Nanobody variants against the sulfurtransferase subunit TusB

The target is sulfurtransferase complex subunit TusB from Shewanella: MILHHIQTSTMSDDALNTCLRYIHPTDSILLSSDAVNCLLQTQWQQRLANIKLFVLQDDLVARGLFERLMMLANKTASSFDIIDYSQFVEQSLLHDKVITW

The starting binder is a nanobody, numbered sequentially along its chain: QVQLQESGGGLVQPGSSLRLSCAASGFTFDDYLMHWVRQAPGKGPEWVSIIVKNGHIKNYATSVKGRFSISRDNPSKTLYLQMNSLRPEDSAVYYCARTDYESEGGFRGLEGFDYRGQGTQVTVSS

All structures and binding effects described here are computed, not measured.

The binder is first altered by V52→T, and its predicted grip on the target loosens. V52, in CDR2, rests against the target's N74. Threonine has nearly the same shape but trades a methyl group for a hydroxyl, which may be costly to bury in these surroundings. The variant has no reliable bound structure to confirm this, and the starting design remains the baseline, the best design so far.

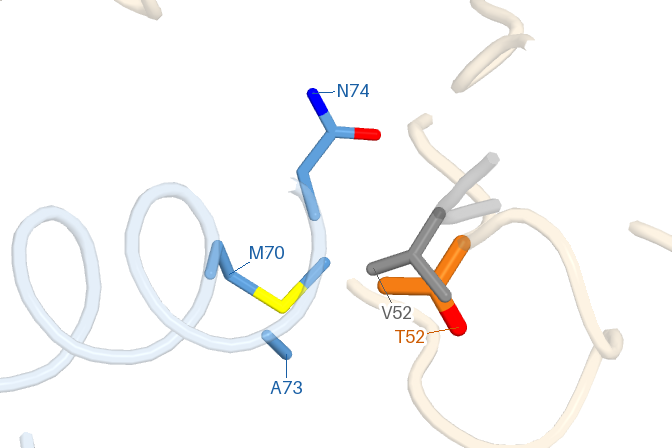
V52→T, with the old side chain in gray, the new one in orange and target residues M70, A73 and N74 in blue. These views use one predicted model apiece and draw its polar contacts as dashes; some don't hold up in repeat predictions, and the text doesn't count them.

In this model, G106→D appears to leave the binder far better at binding the target. The glycine, in CDR3, only grazes the target's E67. Aspartate puts a negative charge near that glutamate, which would normally be unfavorable, and the binder's F107 loses its packing against target residues F66 and M70. These contacts do not explain the gain. The variant becomes the baseline.

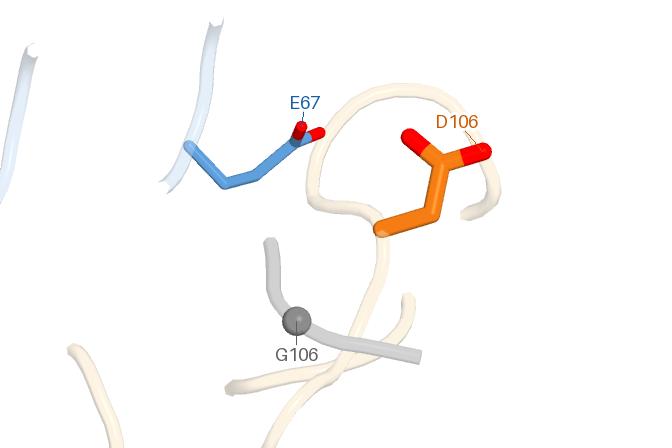
G106→D beside target residue E67, with the old binder laid onto the new pose.

After H56→G, the binder is predicted to hold the target far more loosely than the baseline does. H56, in CDR2, lies against S79 in a target loop. Glycine removes that side chain and frees the backbone, and either effect could contribute, though no dependable pose emerges to tell them apart. The baseline keeps H56.

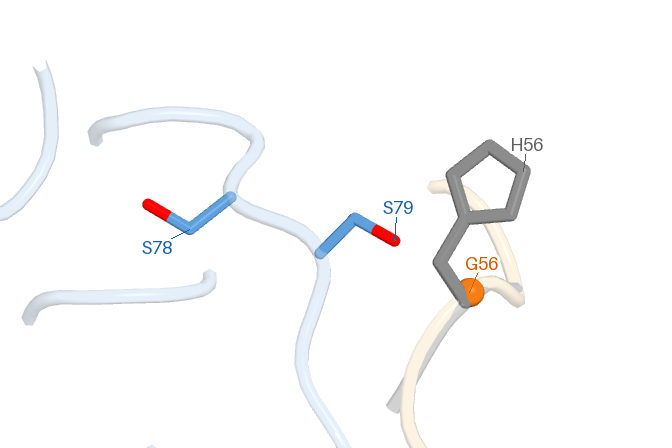
H56→G laid onto the earlier pose, with target residues S78 and S79.

Next is V52→T again, now alongside D106, and the computed verdict is a greatly impaired binder. Valine's packing against the target's N74 gives way to a complex that cannot be placed with confidence. The change in CDR3 evidently does not make the hydroxyl acceptable, and V52 stays.

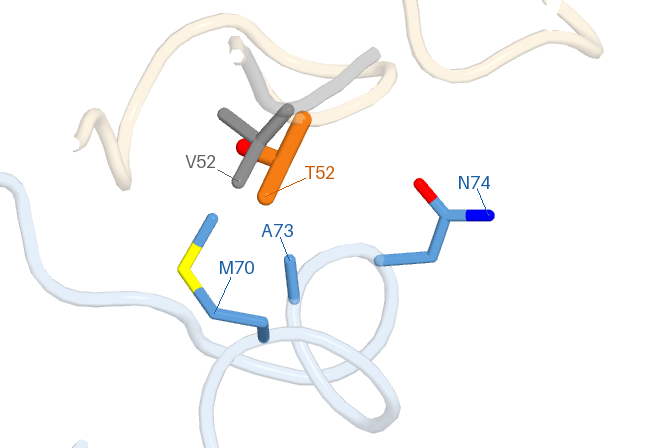
V52→T near target residues M70, A73 and N74.

Y101→P gives a much worse binder, by prediction. Y101, in CDR3, forms a hydrogen bond with the target's N74 in the baseline. Proline has no side-chain group to make that bond, and its ring restricts the backbone, so it may also reshape the loop. Its own contacts are uncertain, and the mutation is dropped.

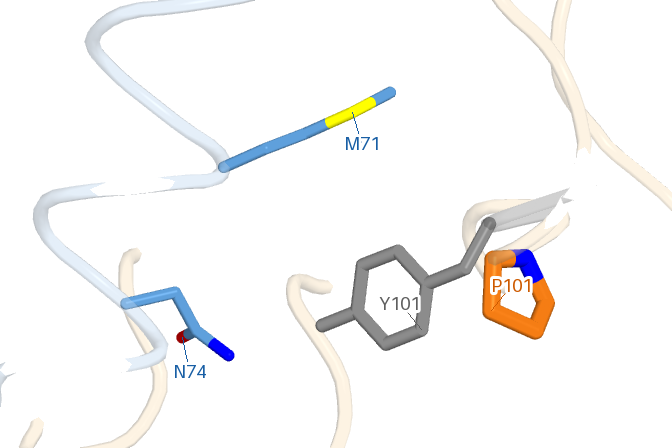
Y101→P laid onto the earlier pose, with target residues M71 and N74.

The binder is altered by I57→T, which loosens its modelled grip. I57, in CDR2, spreads across target residues M70, S78, S79, F80 and I82. Threonine keeps only M70 and F80, while adding a hydrogen bond to the F80 backbone. Hydrogen bonds from binder D31 to target N74 and from binder N54 to target S78 also disappear. The new bond apparently does not repay these losses, so I57 is retained.

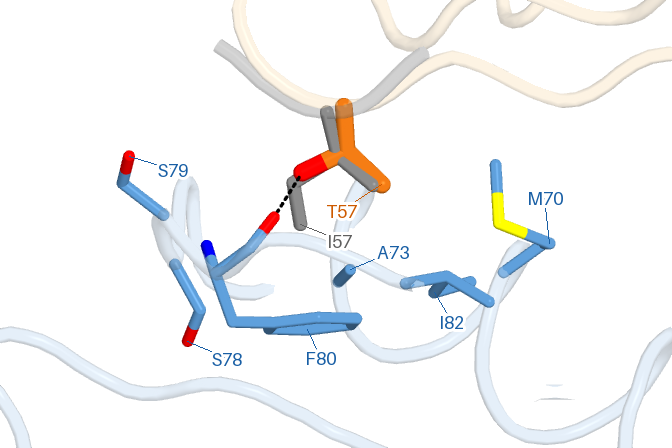
I57→T among target residues M70, S78, S79, F80 and I82.

In this model, H56→G together with I57→V appears to make the binder better at binding the target. Where histidine leaned on the target's S79, the G56 backbone now hydrogen-bonds to S79 and to the backbone of target F80. V57 gives up target S78 but keeps M70, S79, F80 and I82, and the binder's V52 gains contact with target A73.

Glycine alone fares very poorly, so its effect depends on its neighbor. A plausible reading is that the shorter valine lets the CDR2 backbone settle against the target loop while preserving the hydrophobic packing. Valine is not tested alone, and both mutations enter the baseline as a pair.

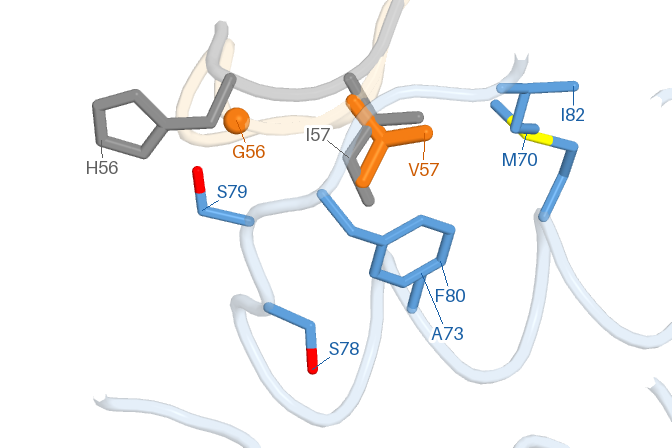
H56→G and I57→V with target residues M70, A73, S79, F80 and I82.

After G105→P and D106→L in CDR3, the binder is expected to hold on more loosely than the baseline. Proline, like the glycine before it, only brushes the target's E67. Leucine replaces the like-charge pairing with packing against E67, and binder F107 regains target F66. However, binder D31 and N59 lose their hydrogen bonds to target N74 and Q57, and framework residue K65 loses its salt bridge to target D84. Those distant losses may outweigh the local gains. Neither mutation can be blamed alone, and neither is kept.

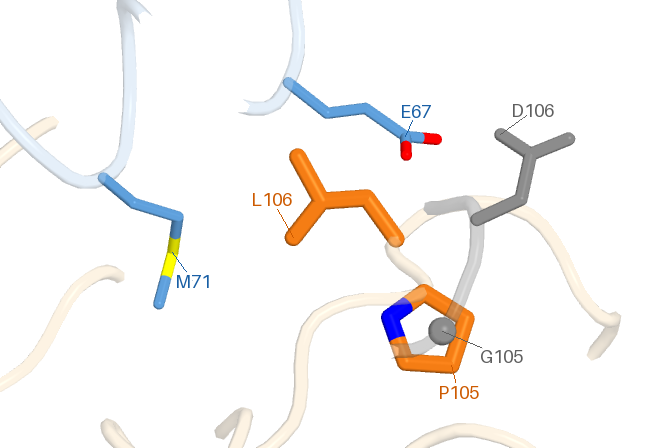
G105→P and D106→L near target residues E67 and M71, with the old binder laid onto the new pose.

For the V52→M variant, the predicted verdict is a severely impaired binder. V52 sits against A73 and N74 on a target helix. Methionine is also hydrophobic, but it is longer and unbranched, and may not fit so close to the helix. No trustworthy pose is found, and the baseline stands.

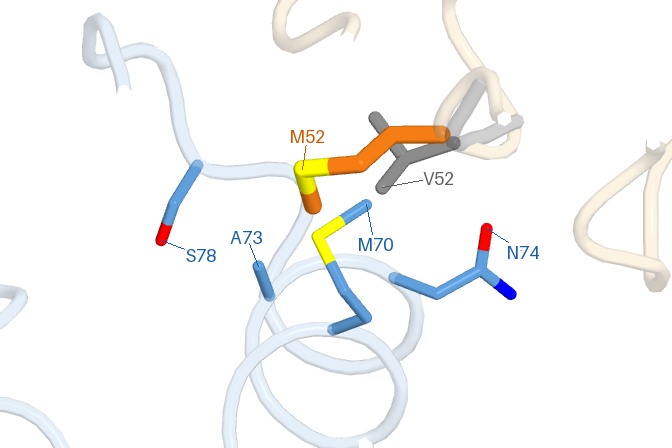
V52→M laid onto the earlier pose, with target residues M70, A73, N74 and S78.

G56→A makes a worse binder in the model. Alanine touches the target's S79, but glycine's backbone hydrogen bonds to S79 and F80 are gone. Even a methyl group seems enough to disturb this close approach of the chains. A new contact between binder R108 and target F66 does not appear to compensate, and G56 remains.

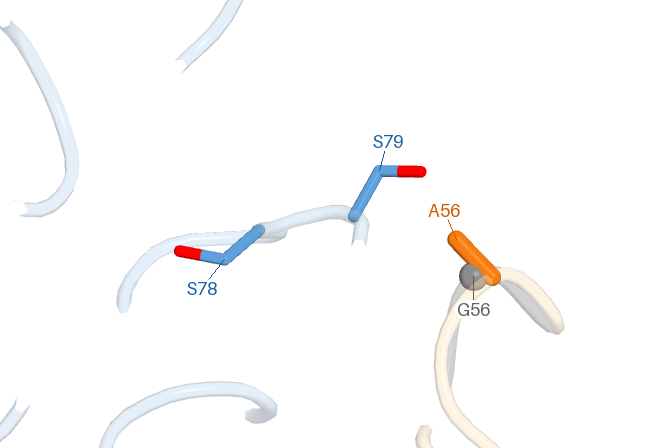
G56→A beside target residues S78 and S79.

The binder is changed by D106→N, and its computed grip weakens. Asparagine is about the size of aspartate but neutral, and it makes only glancing contact with the target's E67. The apparent repulsion is gone, but so is the salt bridge from binder K65 to target D84. The charge may help position the binder as a whole, although the local contacts do not show how. D106 is kept.

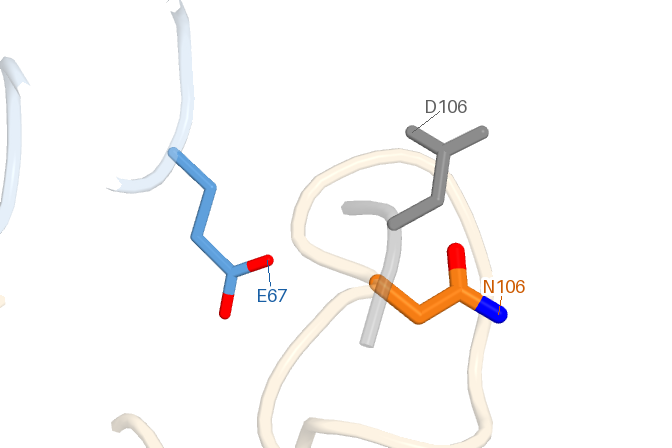
D106→N beside target residue E67.

As modelled, L33→H appears to leave the binder far worse at binding the target. L33, in CDR1, nestles against target residues M70, M71 and N74. The methionines offer a greasy surface that probably suits leucine better than a polar, rigid ring. The variant has no convincing bound arrangement and is set aside.

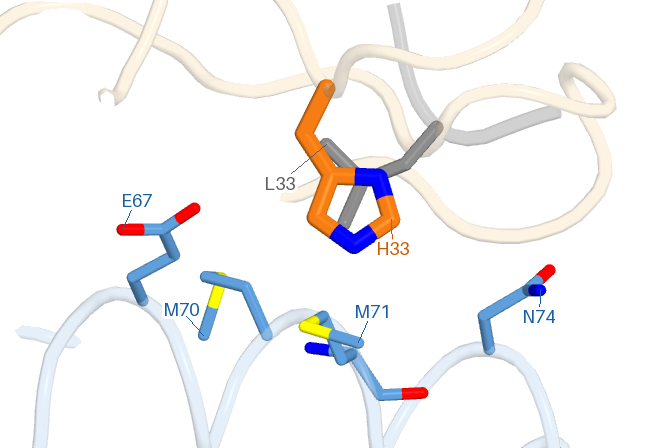
L33→H with target residues E67, M70, M71 and N74.

After Y32→H and L33→Y, the binder is predicted to hold on much more loosely than the baseline. In CDR1, Y32 scarcely reaches the target's N74, whereas L33 is well packed against M70, M71 and N74. Crowding by the larger tyrosine at position 33 is a reasonable suspicion, but the pose is uncertain and the two effects cannot be separated. Both mutations are discarded.

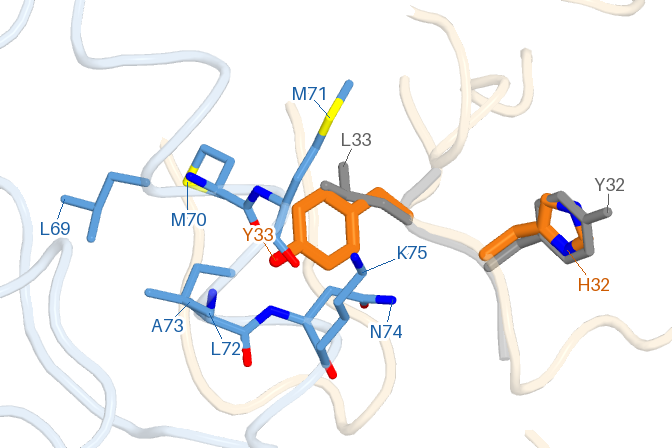
Y32→H and L33→Y laid onto the earlier pose, with target residues L69 through K75.

For the V52→I variant, the computed verdict is an improved binder. Isoleucine contacts the same target residues as valine, A73 and N74. It keeps valine's branching near the backbone and adds one carbon, so it may fill the space more snugly without methionine's reach. I52 joins the baseline.

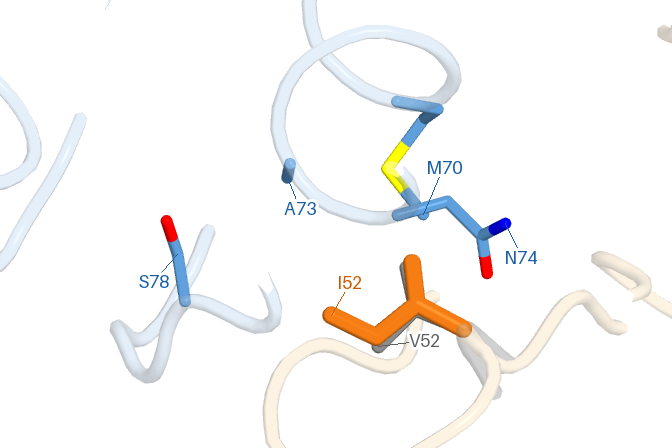
V52→I with target residues M70, A73, N74 and S78.

R108→Y yields a worse binder, by prediction. R108, in CDR3, lies against the target's V61, while tyrosine finds no lasting contact with the target. Binder W47 and N59 gain packing against target F66 and I82, respectively, but binder K65 loses its salt bridge to target D84. This suggests a less favorable seating of the binder, and R108 stays.

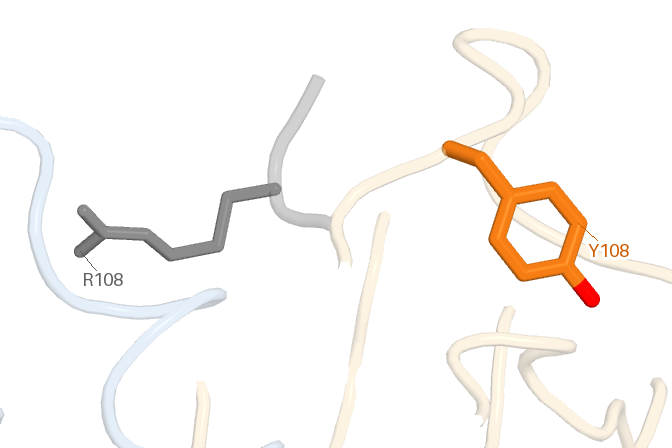
R108→Y, with the old binder laid onto the new pose and no target residue close enough to draw.

The binder is altered by I52→T and N54→T, both in CDR2, and its predicted grip stays about as it was. T52 still meets target A73 and N74. T54 keeps contact with target A77 but lacks asparagine's hydrogen bonds to the A77 and S78 backbone. Between them, binder K53 trades packing against A77 for a hydrogen bond to the target's N74 backbone. Threonine at position 52 is therefore tolerable in some settings, perhaps because its CDR2 neighbors have changed. The baseline is unchanged.

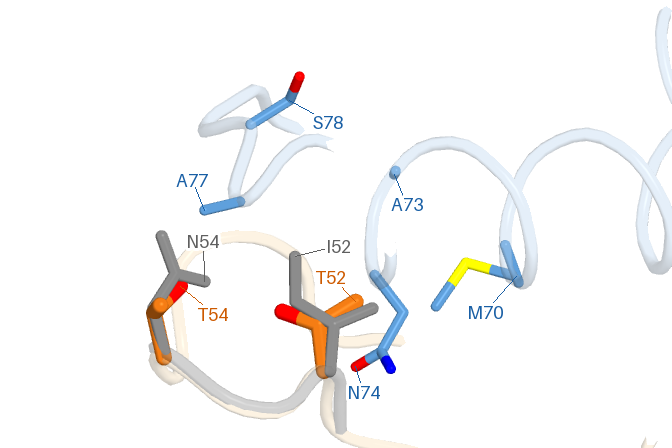
I52→T and N54→T with target residues A73, N74, A77 and S78.

The best design overall carries V52→I, H56→G, I57→V and G106→D. It is predicted to bind far better than the start, and its interface is modelled with confidence.

Its sequence is: QVQLQESGGGLVQPGSSLRLSCAASGFTFDDYLMHWVRQAPGKGPEWVSIIIKNGGVKNYATSVKGRFSISRDNPSKTLYLQMNSLRPEDSAVYYCARTDYESEGDFRGLEGFDYRGQGTQVTVSS

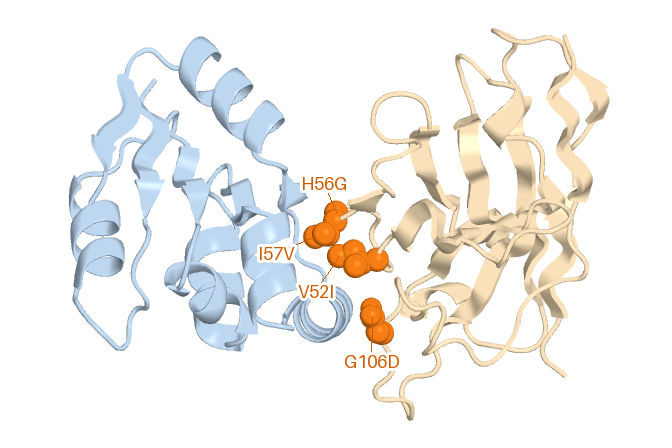
The whole final complex, with the target in pale blue, the binder in pale orange and the side chains that differ from the start as orange spheres.

Against TusB, the predictions favor a binder whose CDR1 and CDR2 cover the target helix from M70 to N74 and the stretch that follows, through I82. Aliphatic side chains suit this surface: leucine at binder position 33 against the methionines, and isoleucine at 52 against A73 and N74. Glycine at 56 is favored when paired with valine at 57, where it bonds through its backbone to target S79 and F80. Around this core, binder D31, K53 and Y101 hydrogen-bond to target N74, and binder N54 bonds to the target loop.

In CDR3, the predictions favor tyrosine at 101, arginine at 108 and aspartate at 106, the last despite its closeness to target E67. The salt bridge from binder K65 to target D84 seems worth preserving, since several weaker variants lose it. The changes to avoid are rings at 33, methionine at 52, alanine at 56, threonine at 57 and proline at 101. Threonine at 52 and glycine at 56 each fare poorly as lone mutations, so they are best judged together with their neighbors.